A helical protein surface that mixes asparagines with leucine, isoleucine and methionine poses a double problem: a binder must cover the nonpolar side chains without leaving the neighboring amides short of hydrogen-bond partners. Here that surface belongs to a ComN-like post-transcriptional regulator from Paenibacillaceae, and the binder is a nanobody. All structures and effects on binding described below are computed, and none comes from a laboratory measurement.

Target sequence: MNILPIHERLAELWTIRIRRQLTGDEQADFEHCLAVNAMHIRQLANLHNLSLIASMVQDVEWQHEICQRLEKLSGQPPGSPQT

Starting nanobody: QVQLQESGGGLVQAGGSLRLSCAASGRISSNDLFGWFRQAPGKEREFVAAVQWSDGSTYNADSVKGRFTISRDNAKNTVSLQMNSLKPEDTAVYYCAAIQRGFYSSDENIYWGQGTQVTVSS

Folding the sequences together gives this model.
């Protein structure tokens, strides 16, 4: 499991905001990291749902494709040129 | 424990429309996935469409994209499949299904309805 840079930044910004208000730039980083994380989690959730659907119709070829996509998404470092 | 009751099947001419409904009784949680599957005589069951209960995200088989729309009604605990531009190839028994998952478990419980016949004449 990779620790994503956006999660490290979120943890840093959360720790700062306990002590003081975030600056405008820090607040923008916070919102950006939240948005990127949301997109990442939705991609993972979609692939898990598709894997379940493929299992229900016993489509082994589709299950294999989804598994490969899950491995790429979970194993890719942030900022990879994957679309 | 969820019980599923389909309705809305029937005979329709090619190019026509039909709306299937699935009433769910029992416990529904936000993590549940609801869907429609179909099986034609002599063929294996195939996926048609599904919806994630929590956020309404939908999934559609390529064969029905642009023609079929799945939706859910939180207030009535129903899932619907609007089928437009029907083709004879859409003739099948249509099954409603629910997949219930625990947030803290990988265990899944799959529930099926009894099926409703859709026949599309040419």
């Amino acid at each position: 499991m990779n620790i994503l840079p956006i999660h490290e930044r979120l943890a840093e910004l959360w720790t700062i905001r306990i002590r003081r208000q975030l600056t405008g730039d820090e607040q923008a980083d916070f919102e950006h990291c939240l948005a990127v994380n949301a997109m990442h989690i939705r991609q993972l959730a979609n692939l898990h749902n598709l894997s379940l659907i493929a299992s229900m119709v016993q489509d082994v070829e589709w299950q294999h494709e989804i598994c490969q996509r899950l491995e790429k998404l979970s194993g890719q470092p942030p900022g990879s040129p994957q679309t | 424990q969820v019980q599923l009751q389909e309705s809305g099947g029937g005979l329709v001419q090619a190019g026509g429309s039909l709306r299937l409904s699935c009433a769910a009784s029992g416990r529904i949680s936000s993590n549940d996935l609801f869907g429609w599957f179909r099986q034609a005589p002599g063929k294996e069951r195939e996926f048609v469409a599904a919806v994630q209960w929590s956020d309404g995200s939908t999934y559609n088989a390529d064969s029905v994209k642009g023609r079929f729309t799945i939706s859910r009604d939180n207030a009535k605990n129903t899932v619907s499949l609007q089928m437009n531009s029907l083709k004879p190839e859409d003739t099948a028994v249509y099954y409603c299904a629910a997949i219930q998952r625990g947030f803290y478990s990988s265990d899944e419980n799959i529930y099926w309805g009894q099926g409703t016949q859709v026949t599309v004449s040419s």

Residues are numbered sequentially along each chain, not by an antibody scheme. Every edit is in the binder, and each variant is built on and compared with the reference, the best design up to that point. In the starting reference, binder Leu33, Gln52, Tyr59 and Arg101 converge on target Asn49, while binder Phe37, Ile99, Ile110 and Trp112 gather around target Met56.

The first variant, p.Tyr59Glu, replaces a CDR2 tyrosine that hydrogen-bonds to target Asn46 and Asn49 and lies against Leu50 and Ile53. According to the structural model, the edit decreases binding, and the reference stays. No reliable pose emerges, so new contacts cannot be assigned. A carboxylate is plausibly a poor substitute for a ring that covers two nonpolar side chains.

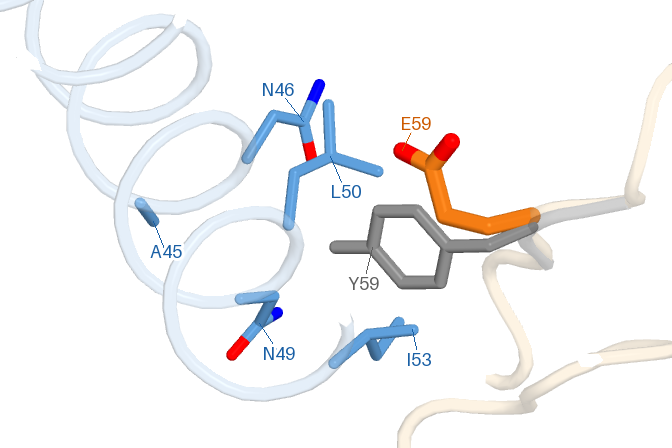
Close-up of p.Tyr59Glu laid onto the earlier pose, with the old side chain in gray, the new one in orange and target Ala45, Asn46, Asn49, Leu50 and Ile53 in blue. Here and below, any dashes link polar atoms that lie close in one sampled model; the text follows the consensus of the predictions, so the two can differ.

In p.Ala50Val + p.Ile99Val + p.Ile110Tyr, the CDR2 alanine being replaced grazes target Ile53. Of the two CDR3 isoleucines, Ile99 contacts target Leu52 and Met56, and Ile110 contacts Met56. Computed against the reference, the outcome is negative for binding. The model cannot place this variant with confidence. Reshaping three side chains may spoil the fit to the nonpolar patch, but no single edit can be blamed.

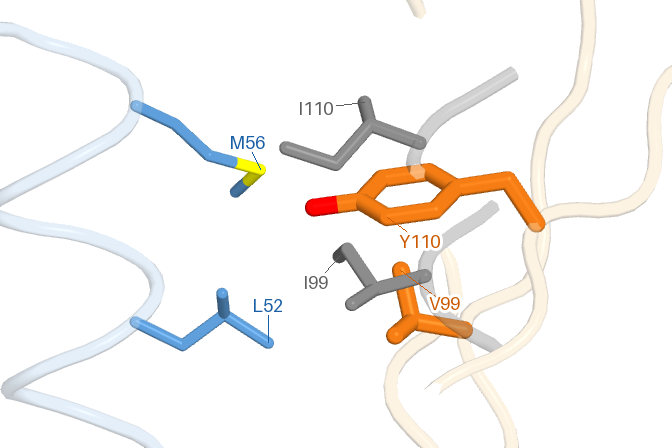
Close-up of p.Ile99Val + p.Ile110Tyr with target Leu52 and Met56.

The variant p.Ser54Gly + p.Arg101Tyr + p.Glu108Asn alters a CDR2 serine with no stable contact, a CDR3 arginine that hydrogen-bonds to target Asn49, and a CDR3 glutamate at the edge of target Leu52. In terms of predicted binding, it is an improvement and becomes the reference.

The pose shifts. Tyr101 rests on target Ala45 and His48 and bonds to Asn49 through its own backbone. Asn108 bonds to the backbone of target His48 and contacts Leu52, while Gly54 stays clear. In CDR1, Ser30, Asn31 and Leu33 gain contacts with target Arg42, Ala45 and Leu50, respectively. Binder Gln52 gives up its bond to Asn49, and the contacts of binder Leu33 with Ile53 and binder Phe37 with Val57 lapse. A ring and a neutral amide may suit this largely uncharged stretch better than two charges, although the edits share the credit.

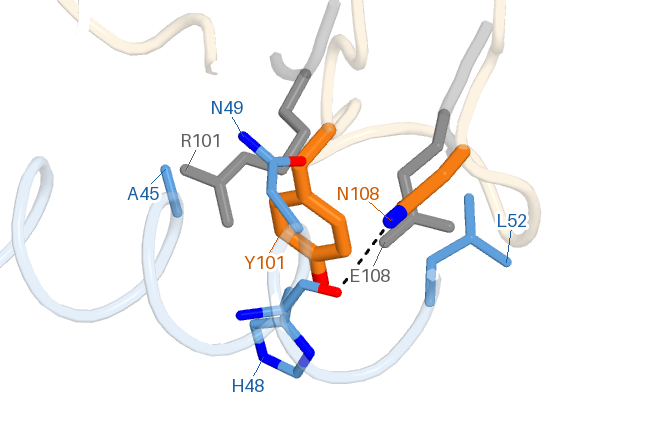
Close-up of p.Arg101Tyr + p.Glu108Asn with target Ala45, His48, Asn49 and Leu52, the old binder laid onto the new pose.

The edit p.Gly102Asp adds a side chain at a CDR3 position that makes no lasting contact. With it, the model suggests, the binder may well bind more avidly, and the variant becomes the reference. Asp102 also stays off the target, although neighboring Phe103 now reaches target Met1. The contacts do little to explain the gain; replacing a flexible glycine may steady the loop.

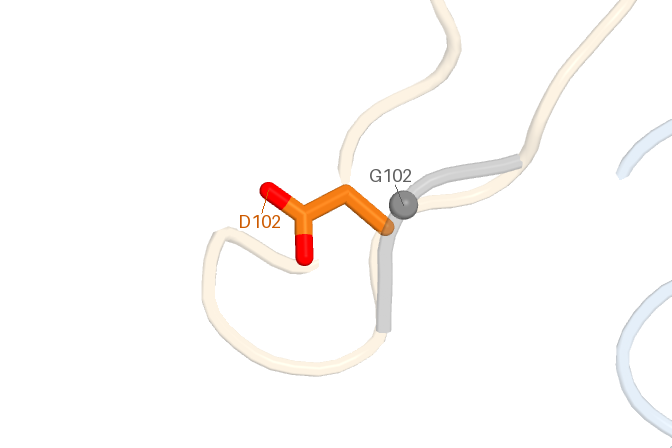
Close-up of p.Gly102Asp, with no target residue near enough to be drawn.

The CDR3 ring replaced in p.Phe103Val spans target Met1, Ile41, Leu44 and Ala45. After this edit, the binder is predicted to bind more loosely, and the reference stands. Val103 retains only Met1. Binder Asn31 also leaves target Ala45, and the backbone of binder Ser30 loses a bond to target Arg42. Valine is probably too short to cover this hydrophobic patch.

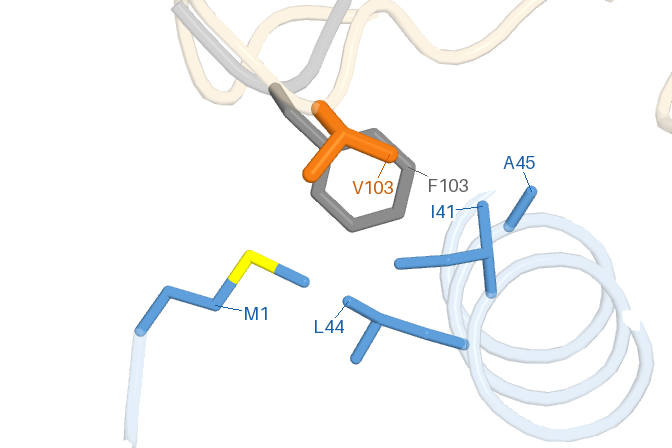
Close-up of p.Phe103Val with target Met1, Ile41, Leu44 and Ala45.

The variant p.Tyr59Val returns to the CDR2 tyrosine, which now hydrogen-bonds to target Asn46 and contacts Leu50. According to the model, binding is essentially unaffected, and the reference is retained. Val59 trades both contacts for one with target Trp62, so nonpolar packing can apparently stand in for the hydrogen bond. The Ser30 backbone bond disappears here too, suggesting that its loss alone costs little.

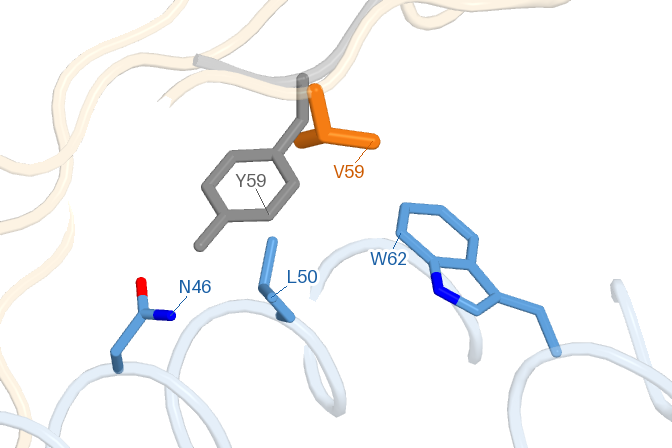
Close-up of p.Tyr59Val with target Asn46, Leu50 and Trp62.

In p.Asn31Ile + p.Tyr101Arg + p.Asn108Glu, all three outgoing residues hydrogen-bond to target Asn49, the first two through their backbones. Asn31 also contacts target Arg42 and Ala45, Tyr101 contacts Ala45 and His48, and Asn108 contacts Leu52. The computed outcome is strongly negative for binding, and the edits are dropped.

Ile31 has no steady contact, and Glu108 keeps only Leu52. Arg101 still touches His48 and bonds to Asn49 and the Ala45 backbone, and binder Asp32 gains a salt bridge to Arg42 and a bond to Asn49. These polar contacts evidently do not compensate. The result fits a preference for Tyr101 and Asn108, but the CDR1 edit may also contribute.

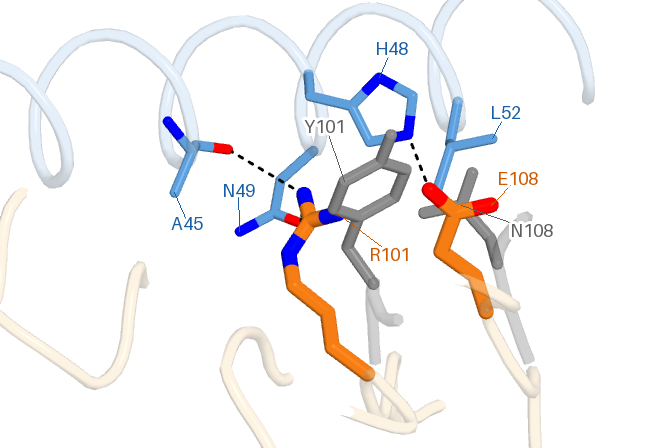
Close-up of p.Tyr101Arg + p.Asn108Glu with target Ala45, His48, Asn49 and Leu52, the old binder laid onto the new pose.

The edit p.Leu33Ile moves the branch point of a CDR1 side chain that sits against target Asn49 and Leu50. In terms of predicted binding, it is a large step backward from the reference. Ile33 keeps both contacts and adds target Ile53, but framework Phe37 loses Ile53, and framework Phe47 moves from target Trp62 to Val57. Branching close to the backbone may disturb how the adjacent framework seats on the target.

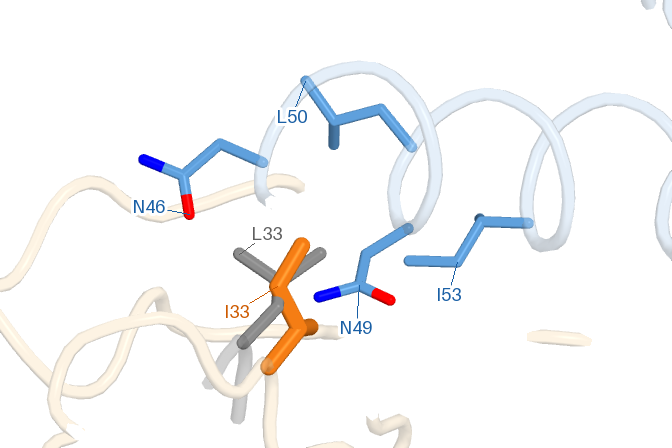
Close-up of p.Leu33Ile with target Asn46, Asn49, Leu50 and Ile53.

The variant p.Ile110Lys places a charge where CDR3 touches target Met56. With it, the modelled binder may well bind less avidly, so isoleucine is kept. Lys110 contacts target Leu52 instead, while binder Leu33 and Ile99 pick up Ile53 and Leu52, respectively. The likely cost is an ammonium group beside a nonpolar surface that offers it no partner.

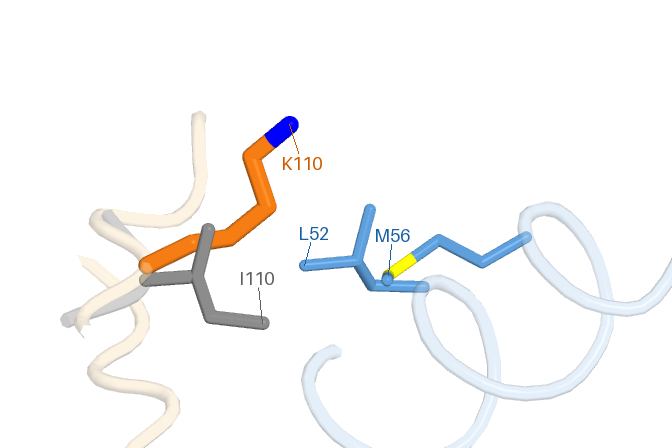
Close-up of p.Ile110Lys with target Leu52 and Met56.

In p.Ile99Tyr, the outgoing CDR3 residue lies against target Asn49 and Ile53 and bonds to Asn49 through its backbone. After the edit, the binder is expected to bind far more loosely, and the reference is unchanged. The variant has no dependable pose. One possibility is that the phenolic hydroxyl finds neither room nor a partner in this mostly hydrophobic part of the interface.

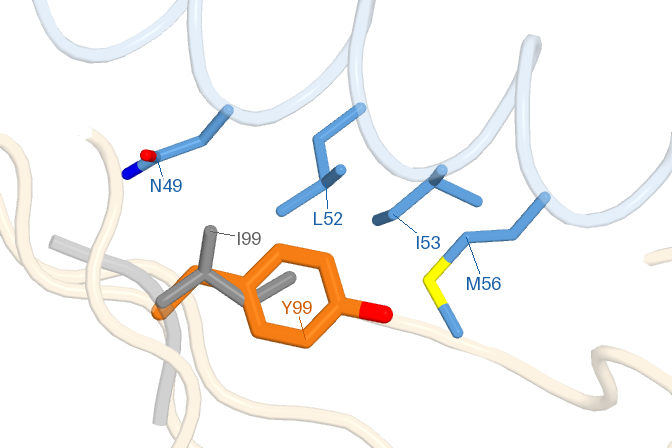
Close-up of p.Ile99Tyr with target Asn49, Leu52, Ile53 and Met56.

The edit p.Phe103Leu puts a large aliphatic side chain in place of the ring covering target Met1, Ile41, Leu44 and Ala45. According to the structural model, it decreases binding and is not carried forward. Leu103 reaches only Ile41, and binder Asn108 loses its bond to target Asn49. Hydrophobicity alone seems insufficient without the breadth of a ring.

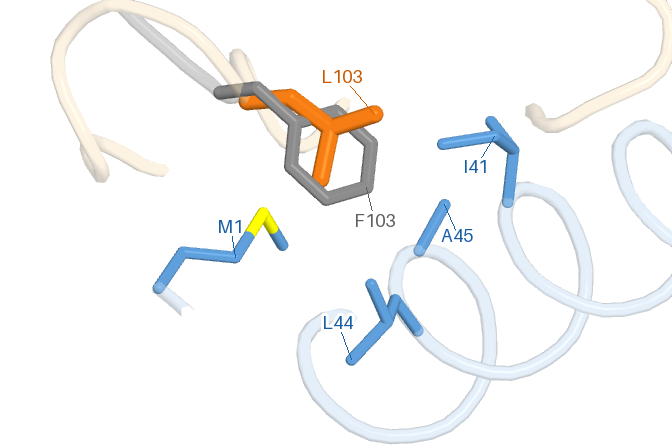
Close-up of p.Phe103Leu with target Met1, Ile41, Leu44 and Ala45.

The variant p.Leu33Phe enlarges the CDR1 residue that contacts target Asn49 and Leu50. Computed against the reference, the outcome is negative for binding, and leucine stays. Phe33 adds target Ile53 to those contacts, but binder Phe47 loses target Trp62 and binder Gln52 loses target Asn46. As with isoleucine, the extra contact comes with losses nearby, which suggests a space fitted to leucine's shape.

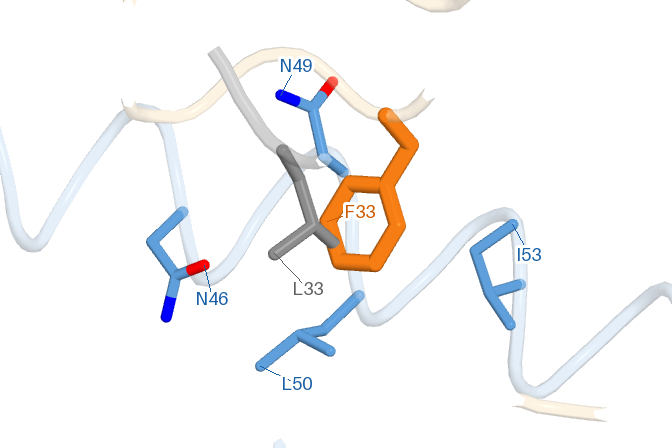
Close-up of p.Leu33Phe with target Asn46, Asn49, Leu50 and Ile53.

The edit p.Tyr101Lys removes the ring that rests on target Ala45 and His48, at a position whose backbone bonds to Asn49. In terms of predicted binding, the variant falls far below the reference. Lys101 makes no stable contact, binder Asn31 loses Ala45, and binder Ile99 loses its backbone bond to Asn49. This single edit supports the inference that the ring helps hold CDR3 against the helix, which a flexible cation does poorly.

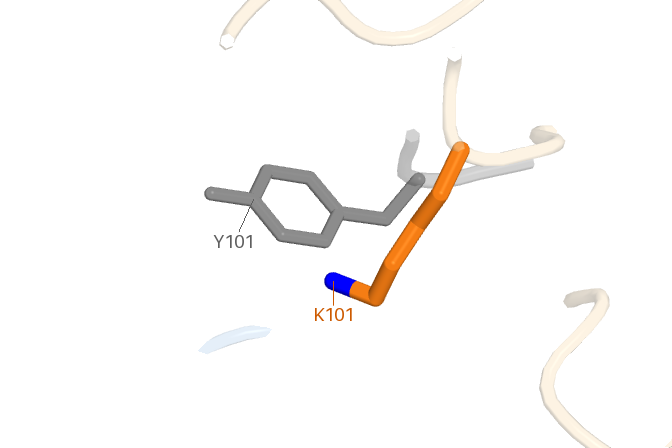
Close-up of p.Tyr101Lys, the old binder laid onto the new pose, with no target residue near enough to be drawn.

In p.Asp55Gly, the CDR2 aspartate being removed only brushes target Arg42. With this edit, the binder is predicted to bind much as before, and the reference is kept. Gly55 is equally peripheral, so the carboxylate probably contributes little despite the nearby positive charge. Binder Phe103 loses target Met1 and binder Phe47 loses target Trp62, while Leu33 gains target Ile53, with no evident net effect.

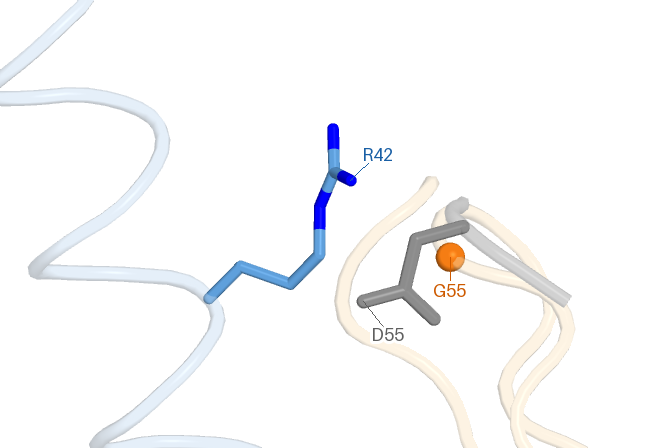
Close-up of p.Asp55Gly with target Arg42.

The variant p.Tyr59Gly deletes the side chain that bonds to target Asn46 and covers Leu50. After this edit, the binder is predicted to bind much more loosely, and tyrosine is retained. No trustworthy pose remains. Since valine is tolerated whereas glutamate and glycine are disfavored, this position appears to need some nonpolar bulk, although glycine may also loosen the backbone.

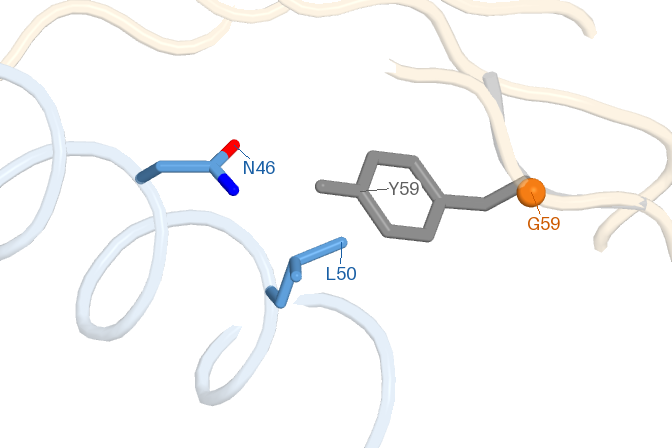
Close-up of p.Tyr59Gly laid onto the earlier pose, with target Asn46 and Leu50.

The edit p.Ile99Val, now made alone, shortens the residue that contacts target Asn49 and Ile53. According to the model, it leaves binding about the same, and the reference holds. Val99 keeps the packing and backbone bond to Asn49 but no longer reaches Ile53. Isoleucine's additional carbon therefore seems to contribute little.

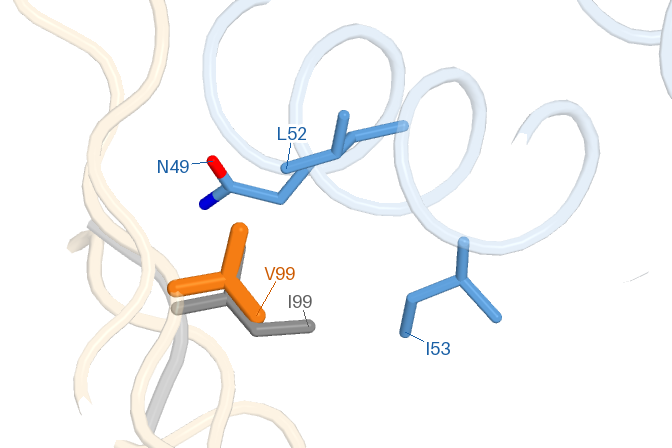
Close-up of p.Ile99Val with target Asn49, Leu52 and Ile53.

The variant p.Phe103Ile sets a β-branched side chain where the ring meets target Met1, Ile41, Leu44 and Ala45. The computed outcome is negative for binding, and phenylalanine is kept. Ile103 touches only Met1. Like valine and leucine, it apparently cannot span the patch formed by the other three residues.

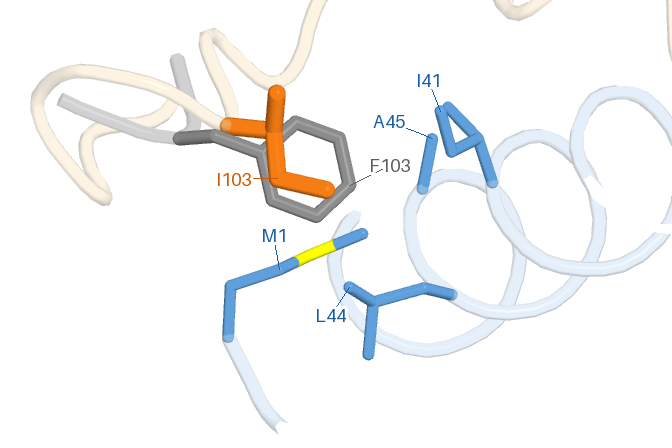
Close-up of p.Phe103Ile with target Met1, Ile41, Leu44 and Ala45.

The combination p.Asn31Leu + p.Asp55Glu + p.Phe103Asn changes the CDR1 asparagine that contacts target Arg42, Ala45 and Asn49, the aspartate at the fringe of Arg42, and the ring over Met1, Ile41, Leu44 and Ala45. In terms of predicted binding, it is a large step backward and is set aside. The model finds no convincing pose. A small amide on the hydrophobic patch is a plausible cause, but the three effects cannot be separated.

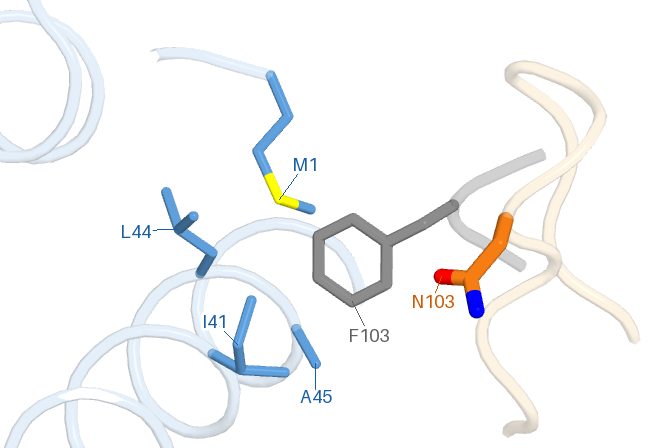
Close-up of p.Phe103Asn laid onto the earlier pose, with target Met1, Ile41, Leu44 and Ala45.

The edit p.Ile99Phe introduces a ring where isoleucine contacts target Asn49 and Ile53 and bonds to Asn49 through its backbone. With it, the model indicates, the binder may well bind more avidly, and the variant becomes the reference.

Phe99 preserves those interactions and extends to target Leu52 and Met56. Binder Asn108 regains a bond to the target His48 backbone, while Asn31 loses its backbone bond to Asn49 and Ile110 leaves Met56. The ring probably fills nonpolar space that isoleucine and valine leave open. The contrast with tyrosine points to the hydroxyl as that residue's liability.

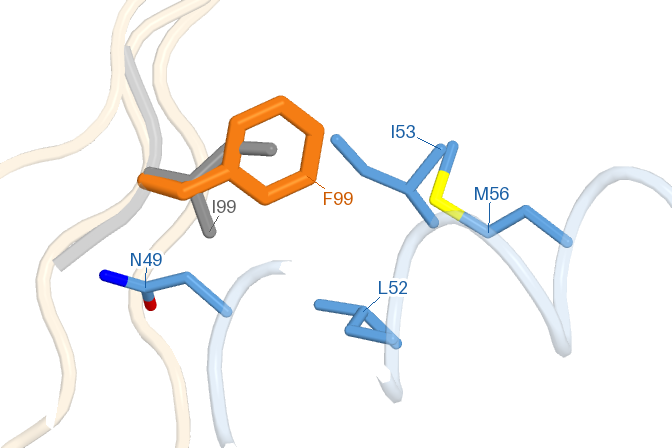
Close-up of p.Ile99Phe with target Asn49, Leu52, Ile53 and Met56.

The best design overall carries p.Ser54Gly + p.Ile99Phe + p.Arg101Tyr + p.Gly102Asp + p.Glu108Asn. It is predicted to bind far better than the starting nanobody, although its interface is modelled with only moderate confidence.

Final nanobody: QVQLQESGGGLVQAGGSLRLSCAASGRISSNDLFGWFRQAPGKEREFVAAVQWGDGSTYNADSVKGRFTISRDNAKNTVSLQMNSLKPEDTAVYYCAAFQYDFYSSDNNIYWGQGTQVTVSS

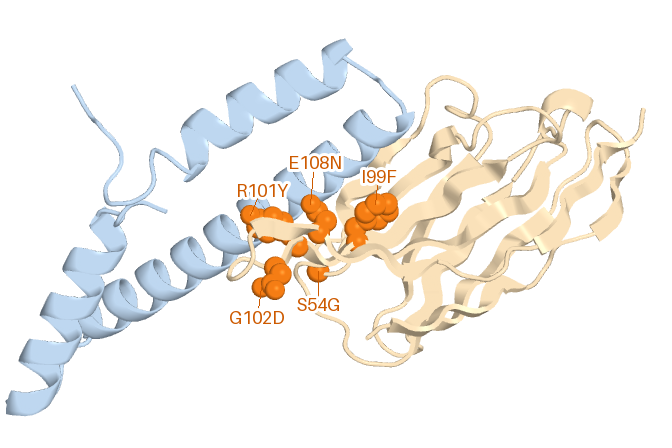
The whole final complex, with the target in pale blue, the binder in pale orange and the side chains that differ from the start as orange spheres.

On this target, the predictions favor three aromatic CDR3 side chains laid along the helical surface: Phe103 on target Ile41, Leu44 and Ala45, Tyr101 on Ala45 and His48, and Phe99 on Asn49, Leu52, Ile53 and Met56. Target Asn49 is the polar center, bonded by the backbones of binder residues 99 and 101 and by Asn108, whose individual contribution is not isolated. Around this core, the favored binder has leucine at 33, a side chain with nonpolar bulk such as tyrosine or valine at 59, isoleucine at 110, and aspartate over glycine at the noncontacting position 102. Framework Phe37, Phe47 and Trp112, which are never varied, cover target Ile53, Met56 and Trp62.

The predictions disfavor glutamate or glycine at binder position 59, lysine at 101 or 110, tyrosine at 99, aliphatic substitutes at 103, and isoleucine or phenylalanine at 33. They tend to reward well-fitted nonpolar coverage around Asn49, and an added contact or salt bridge is no assurance of a gain when neighboring residues lose their hold.